Residue replacements in a nanobody against fluoroacetyl-CoA thioesterase

Target, fluoroacetyl-CoA thioesterase from Pseudomonadota (possibly one domain): MEIAKDSTHHVDTQVTPSMTASSFATRPGEKYPTVLSTPFLVSELERVAADMLVPLLGEGKVSVGVSVAIEHLAPTPVGLNIRSHARFIGQEGKLYWFEVWSEDPAGSIGRGKHARAIVDLSAIETRAASRSSSTTQ

Starting nanobody: QVQLVESGGGLVQPGGSLRLSCVDSRSSTNYFLSNWYRQAPGKERELVAALLESNLTLYADSVKGRFTISRDNAKNTVYLQMRDLKPEDTAVYYCNLGDNGGRTGSPWGQGTQVTVSS

In silico complex, binder last:
Amino acid sequence: MEIAKDSTHHVDTQVTPSMTASSFATRPGEKYPTVLSTPFLVSELERVAADMLVPLLGEGKVSVGVSVAIEHLAPTPVGLNIRSHARFIGQEGKLYWFEVWSEDPAGSIGRGKHARAIVDLSAIETRAASRSSSTTQ
Amino acid sequence: QVQLVESGGGLVQPGGSLRLSCVDSRSSTNYFLSNWYRQAPGKERELVAALLESNLTLYADSVKGRFTISRDNAKNTVYLQMRDLKPEDTAVYYCNLGDNGGRTGSPWGQGTQVTVSS
């Protein structure tokens, strides 16, 4: 099973208060606007690309993000829907490359490129655990 | 817990057609991935068709051009239209409403038997 080059997918999400930049203002003196945060926009762009890889996953496999390069170009208020898109642009070695973008009802809010790799879930978690043991020196 | 009911299987001659249905009898959920799997005797269960929420479809090479996955959200039903059936398509067919892989957590239904023979 393969993804054809230029295949597209999208995901719709309504912006909630927990998705806003102001929700990250947790330390004294921090103040951020009450609009869709860049980290949440990035998470939606990763999600839409990851969705396209799900049918390719064998048993015990997952995809993980390797590269994220996006511009966040417009602020979206709570209550509006955003639509996040991915287009598969090709595979470079083990990396699946996507063009990604998002819009709200007023137009484009972000765009960029994203790369994901397919890995063994147990292997990636074991590699993560080994980083804890390497810090005990 | 999801309750999935597959139907539409049967005995058919080579070159024949069948349409399988998968109904979720529980309240509608907005699944981002709908799948059909099959399992032939003595073999592992394999994914044959996937339908993403935006209507992107993917197919196993062995069924590409012959099978079509679709969804009717009003009926909460996922279909697999099978054409030009071959003896190699003989299997129990299962649907699965996927989270990230159609391989996590969802209970399998009983499936529906498809038998292709003369």
């Amino acid at each position: 099973m393969e993804i054809a080059k230029d295949s597209t997918h999208h995901v719709d999400t309504q912006v909630t208060p927990s998705m806003t930049a102001s929700s990250f203002a947790t330390r004294p003196g921090e103040k951020y606007p009450t609009v869709l945060s860049t980290p949440f926009l990035v998470s939606e762009l990763e999600r839409v690309a990851a969705d396209m890889l799900v049918p390719l996953l064998g048993e015990g496999k997952v995809s993980v993000g390797v590269s994220v390069a996006i511009e966040h170009l417009a602020p979206t208020p709570v209550g509006l829907n955003i639509r996040s898109h991915a287009r598969f642009i090709g595979q470079e070695g083990k990396l699946y490359w996507f063009e990604v973008w998002s819009e709200d009802p007023a137009g484009s809010i972000g765009r960029g490129k994203h790369a994901r790799a397919i890995v063994d879930l147990s292997a990636i978690e074991t590699r993560a655990a080994s980083r804890s043991s390497s810090t005990t020196q | 817990q999801v309750q999935l009911v597959e139907s539409g299987g049967g005995l058919v001659q080579p070159g024949g057609s069948l349409r399988l249905s998968c109904v979720d009898s529980r309240s509608s959920t907005n699944y981002f991935l709908s799948n059909w799997y099959r399992q032939a005797p003595g073999k592992e269960r394999e994914l044959v068709a996937a339908l993403l929420e935006s209507n992107l479809t993917l197919y196993a090479d062995s069924v590409k051009g012959r099978f079509t996955i679709s969804r009717d959200n009003a009926k909460n039903t996922v279909y697999l239209q099978m054409r030009d059936l071959k003896p190699e398509d003989t299997a129990v067919y299962y649907c699965n409403l996927g989270d990230n892989g159609g391989r996590t957590g969802s209970p399998w239904g009983q499936g529906t038997q498809v038998t292709v023979s003369s």

The site combined the target's N-terminal loop (Met1 to Ile3), a strand (Ser7 to Val11) and a helical surface (Arg47, Asp51, Met52, Val54, Pro55 and Leu56). Numbering is sequential along each chain and follows no antibody scheme. All structures and outcomes here came from comparing computed predictions, and none was measured.

At the start, the nanobody's CDR2 supplied most of the contacts, through Ala50, Leu52, Ser54, Leu56 and Leu58. Its CDR1 residues Phe32 and Leu33 lay against target Asp51 and Val54 respectively, and its framework Leu47 met target Met1 and Pro55.

The first trial changed the binder's Gly102 to Phe in CDR3, and the design scored above the start, becoming the running best. The glycine had no regular contact with the target, and the new ring only grazed target Leu57. Binder Glu53 also came near target Asp51, a normally unfavorable meeting of negative charges. These contacts hardly explain the gain, so the larger, less flexible residue may have acted through the shape of the loop.

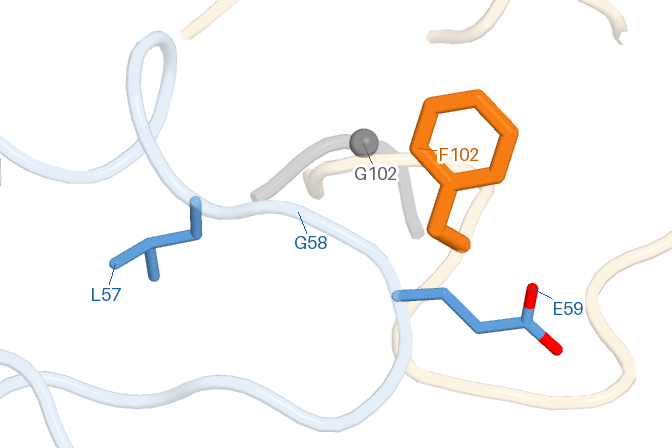
Gly102 to Phe near target Leu57, Gly58 and Glu59, with the old binder laid onto the new pose, the old residue in gray, the new in orange and the target in blue. In every panel, a dashed line is a polar contact in that particular model; some don't hold up in repeat predictions, and the text doesn't count them.

The second trial changed Ser34 to Leu in CDR1, and predicted affinity fell sharply. The serine had made no consistent target contact, yet the variant could not be placed reliably. A leucine might crowd the nanobody's own neighboring residues, though the contacts offer no explanation.

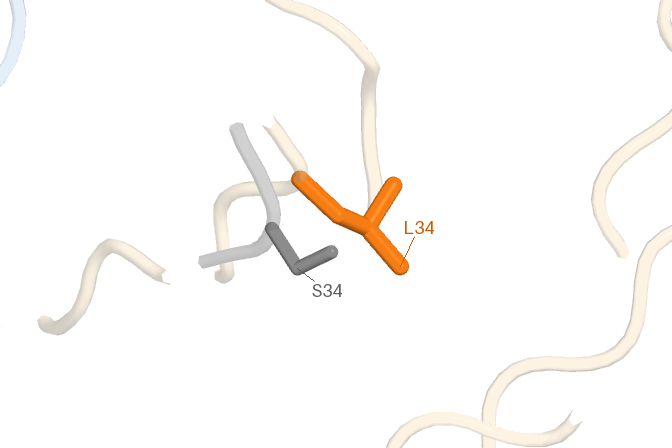
Ser34 to Leu, with no target residue close enough to draw.

The third trial, Gly101 to Pro in CDR3, ranked far worse than the running best. No lasting contact was there to lose, but the binding pose became uncertain. Glycine permits backbone angles that proline forbids, so the loop may have lost a conformation it needed.

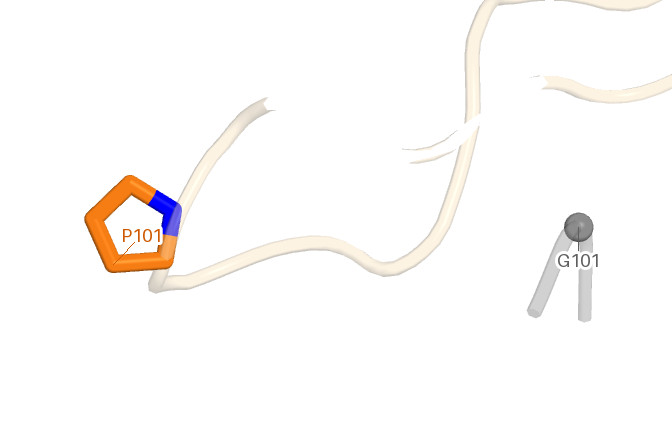
Gly101 to Pro, overlaid on the earlier pose, with no target residue within drawing range.

The fourth trial changed Asn30 to Ser in CDR1 and scored below the running best. The asparagine had not engaged the target steadily, and the serine variant had no dependable pose. Why the smaller polar side chain fared worse was unclear.

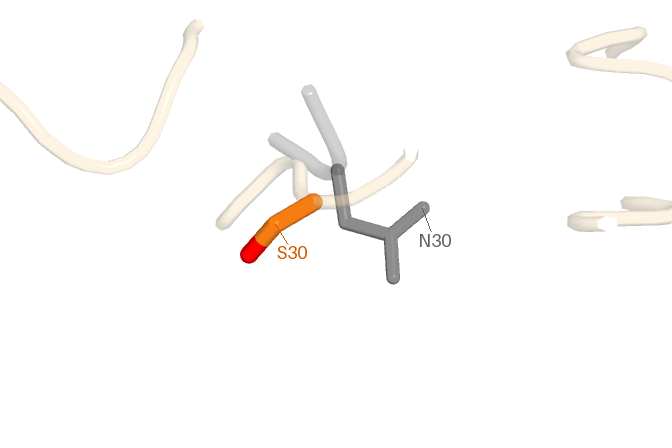
Asn30 to Ser, with no target residue nearby to show.

In the fifth trial, Ser54 to Gly in CDR2 was predicted to be very harmful. The serine had hydrogen-bonded to target His9 and rested against both His9 and His10, whereas the glycine variant found no well-defined position. Removing the small polar side chain and loosening the backbone probably weakened the hold on the target's strand.

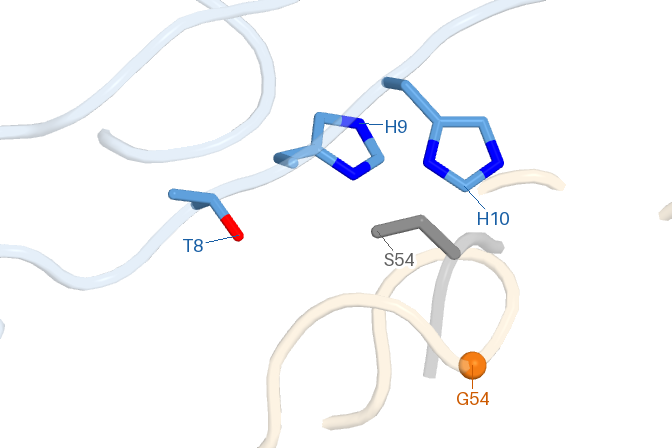
Ser54 to Gly, overlaid on the earlier pose, beside target Thr8, His9 and His10.

The sixth trial combined Leu58 to Ile in CDR2 with Asn100 to Gly in CDR3, and the result was expected to be a much weaker binder. In the running best, Leu58 lay against target Met1 and Ile3, while Asn100 had no stable partner on the target. The variant's placement was unreliable. Isoleucine branches closer to the backbone and might fit that nonpolar patch poorly, or glycine might loosen CDR3, but the two effects could not be separated.

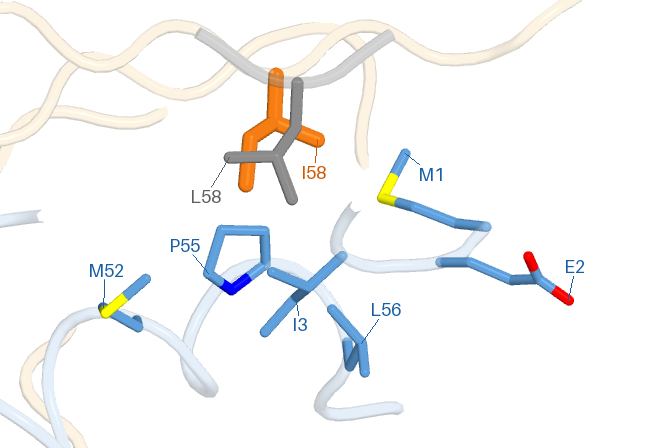
Leu58 to Ile beside target Met1, Glu2, Ile3, Met52, Pro55 and Leu56.

The seventh trial changed Leu52 to Ile in CDR2 and ranked far worse. The leucine had nestled against target His9, Asp51 and Met52, spanning the strand and the helix, and no trustworthy complex emerged with isoleucine. Since the two residues have the same size and similar hydrophobicity, shape was the likely issue.

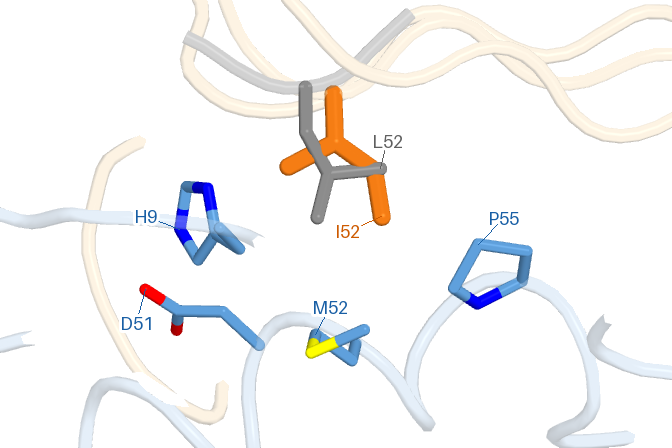
Leu52 to Ile among target His9, Asp51, Met52 and Pro55.

With Tyr59 to Trp in CDR2, the eighth trial, predicted affinity dropped steeply. The tyrosine had only brushed target Met1, and the tryptophan variant's pose was in doubt. So light a contact explains little, and the larger ring may instead have disturbed the nanobody's packing next to Leu58.

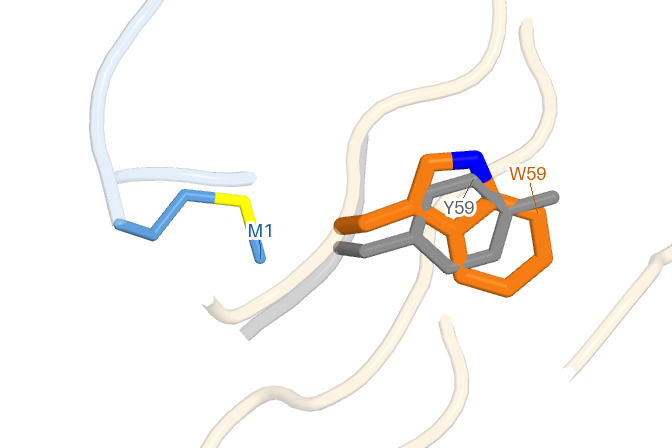
Tyr59 to Trp near target Met1.

The ninth trial paired Thr29 to Ser in CDR1 with Gly101 to Pro in CDR3, and scored far below the running best. Neither original residue touched the target consistently, and the variant had no settled pose. The proline alone had already caused a large loss, so this said little about Ser29 beyond its failure to compensate.

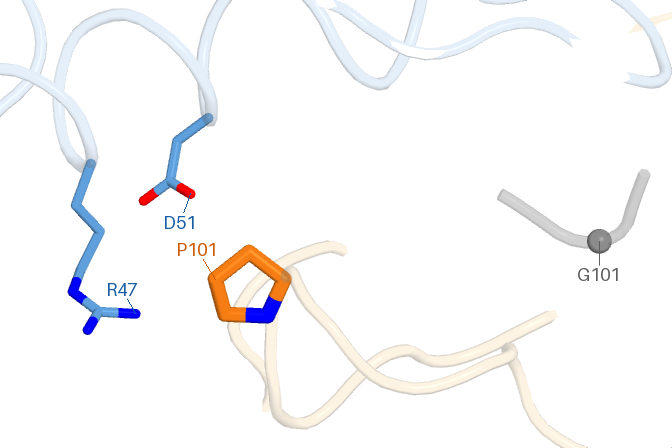
Gly101 to Pro, overlaid on the earlier pose, with target Arg47 and Asp51.

In the tenth trial, Leu52 to Tyr was predicted to be strongly harmful. The leucine's fit against target His9, Asp51 and Met52 gave way to an uncertain arrangement. A long, rigid ring probably suited the space between strand and helix poorly.

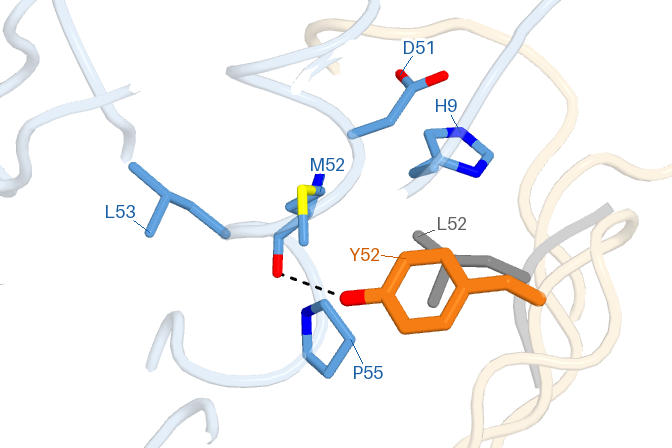
Leu52 to Tyr among target His9, Asp51, Met52, Leu53 and Pro55.

The eleventh trial, Leu52 to His, also ranked far worse. Histidine could in principle hydrogen-bond to target Asp51, but no credible pose replaced the leucine's packing. With an isomer, a large ring and a smaller polar ring all faring badly, the position appeared to need leucine's particular shape.

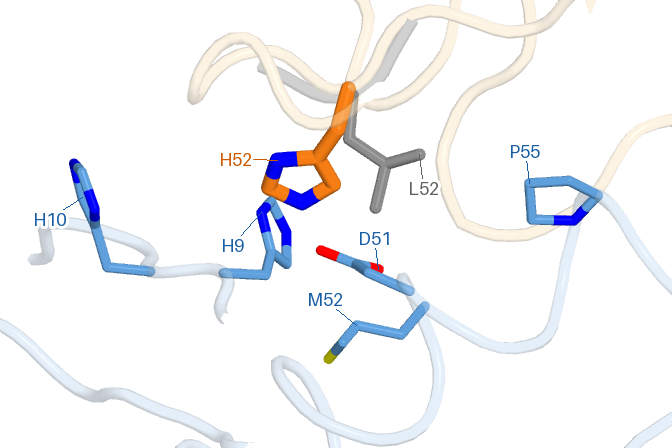
Leu52 to His, overlaid on the earlier pose, among target His9, His10, Asp51, Met52 and Pro55.

The twelfth trial changed Leu58 to Phe in CDR2, and predicted affinity rose, making this the running best with Phe102 retained. The leucine had reached target Met1 and Ile3. The phenylalanine kept both and extended to target Pro55 and Leu56. Its broad, flat ring seemed to cover more of the hydrophobic patch where the N-terminal loop met the helical surface.

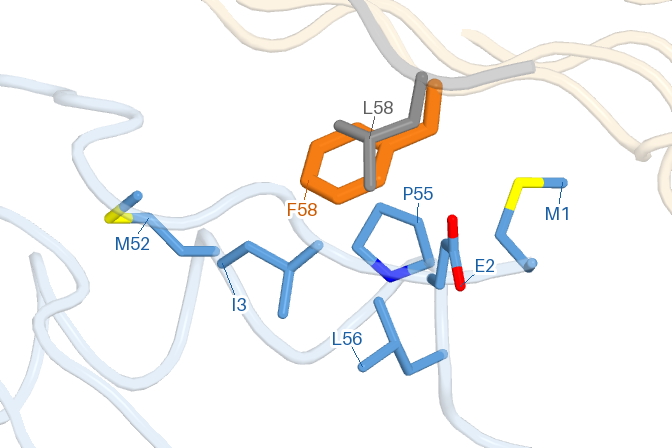
Leu58 to Phe beside target Met1, Glu2, Ile3, Met52, Pro55 and Leu56.

The thirteenth trial made Gly101 to Pro on this new background, and it scored far below the running best. Again the glycine had no steady target contact, and the proline variant could not be positioned with confidence. The added packing in CDR2 did not offset what was presumably a backbone problem in CDR3.

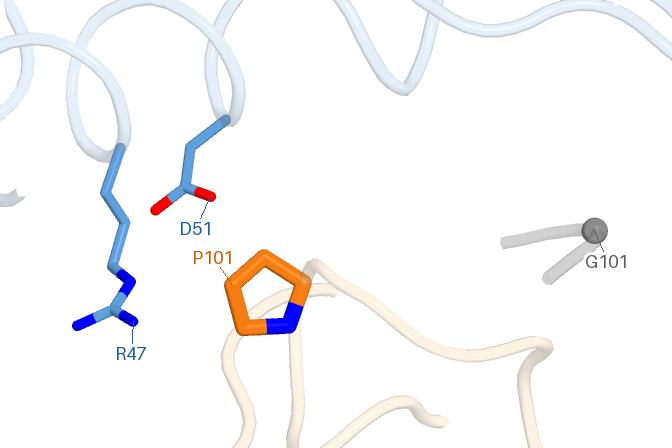
Gly101 to Pro, overlaid on the preceding design's pose, with target Arg47 and Asp51.

The fourteenth trial combined Asn30 to Ser in CDR1 with Gly98 to Met in CDR3, and it ranked better and became the running best. Position 30 had no regular target contact before or after. Met98 lightly touched target Val54, where the glycine had made no steady contact. The binder's unchanged Arg103 also formed a new salt bridge with target Asp51 and lay against target Arg47, despite their shared positive charge.

A shift in CDR3 that brought this arginine into play could explain the gain. Ser30 alone had been unfavorable, which makes Met98 the more tempting explanation, but that was on an earlier background and Met98 was never tried alone. The credit therefore stayed with the pair.

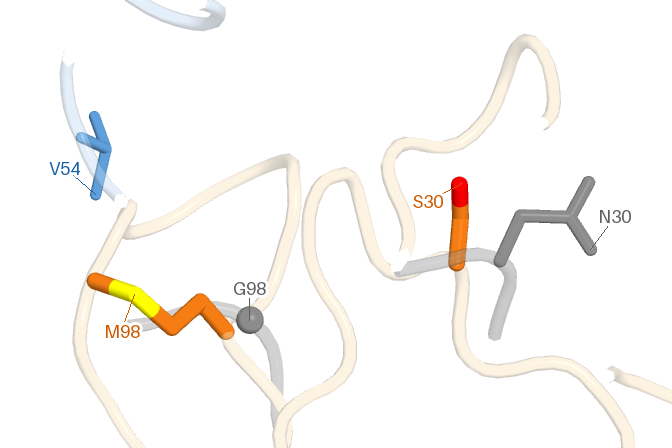
Gly98 to Met and Asn30 to Ser, with target Val54.

The fifteenth trial changed the binder's Leu56 to Ala and Tyr59 to Val, both in CDR2, and the design was expected to be a far weaker binder. Leu56 had rested on target Ser7 and Met52, Tyr59 had skimmed target Met1, and the variant lacked a convincing pose. Alanine probably left a gap over Met52, but losing the tyrosine ring could have mattered too, and neither replacement was isolated.

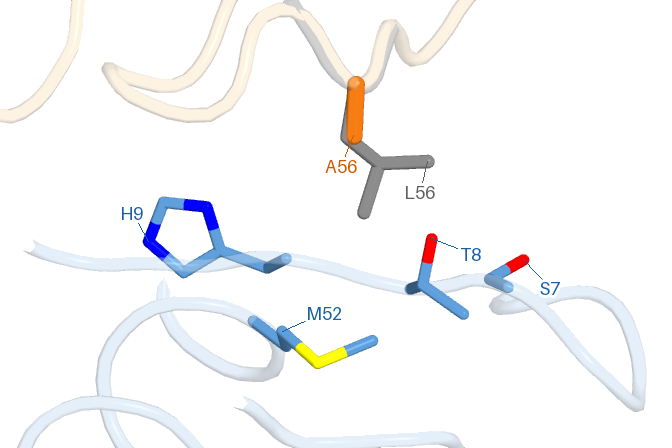
Leu56 to Ala, overlaid on the earlier pose, beside target Ser7, Thr8, His9 and Met52.

The best design overall came from the fourteenth trial and carried Asn30 to Ser, Leu58 to Phe, Gly98 to Met and Gly102 to Phe. It ranked far better than the start, and its interface was predicted with confidence.

Its sequence: QVQLVESGGGLVQPGGSLRLSCVDSRSSTSYFLSNWYRQAPGKERELVAALLESNLTFYADSVKGRFTISRDNAKNTVYLQMRDLKPEDTAVYYCNLMDNGFRTGSPWGQGTQVTVSS

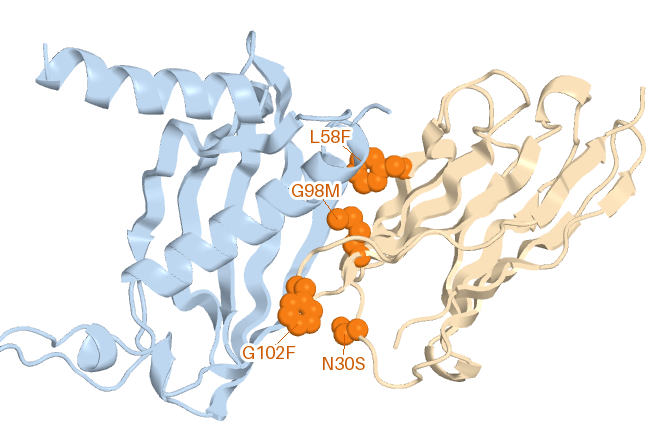
The whole final complex, with the target in pale blue, the binder in pale orange and the side chains that differ from the start as orange spheres.

Against this target, the predictions favor a closely fitted, mostly hydrophobic CDR2. That means leucine at binder position 52 between target His9, Asp51 and Met52, a small hydrogen-bonding serine at 54 against target His9 and His10, and phenylalanine at 58 across target Met1, Ile3, Pro55 and Leu56. The binder's Leu56 covers target Ser7 and Met52, though it was only changed as part of a pair. Its Phe32, Leu33, Leu47 and Ala50 add nonpolar packing and were never varied. In CDR3, the predictions favor Phe102 and a loop that lets Arg103 reach target Asp51, as it did once Met98 and Ser30 arrived together.

They argue against isoleucine, tyrosine or histidine at 52, glycine at 54, leucine at 34, tryptophan at 59, proline at 101, and serine at 30 on its own. Several of those positions barely met the target, if at all, so a residue without contacts should not be assumed free to change.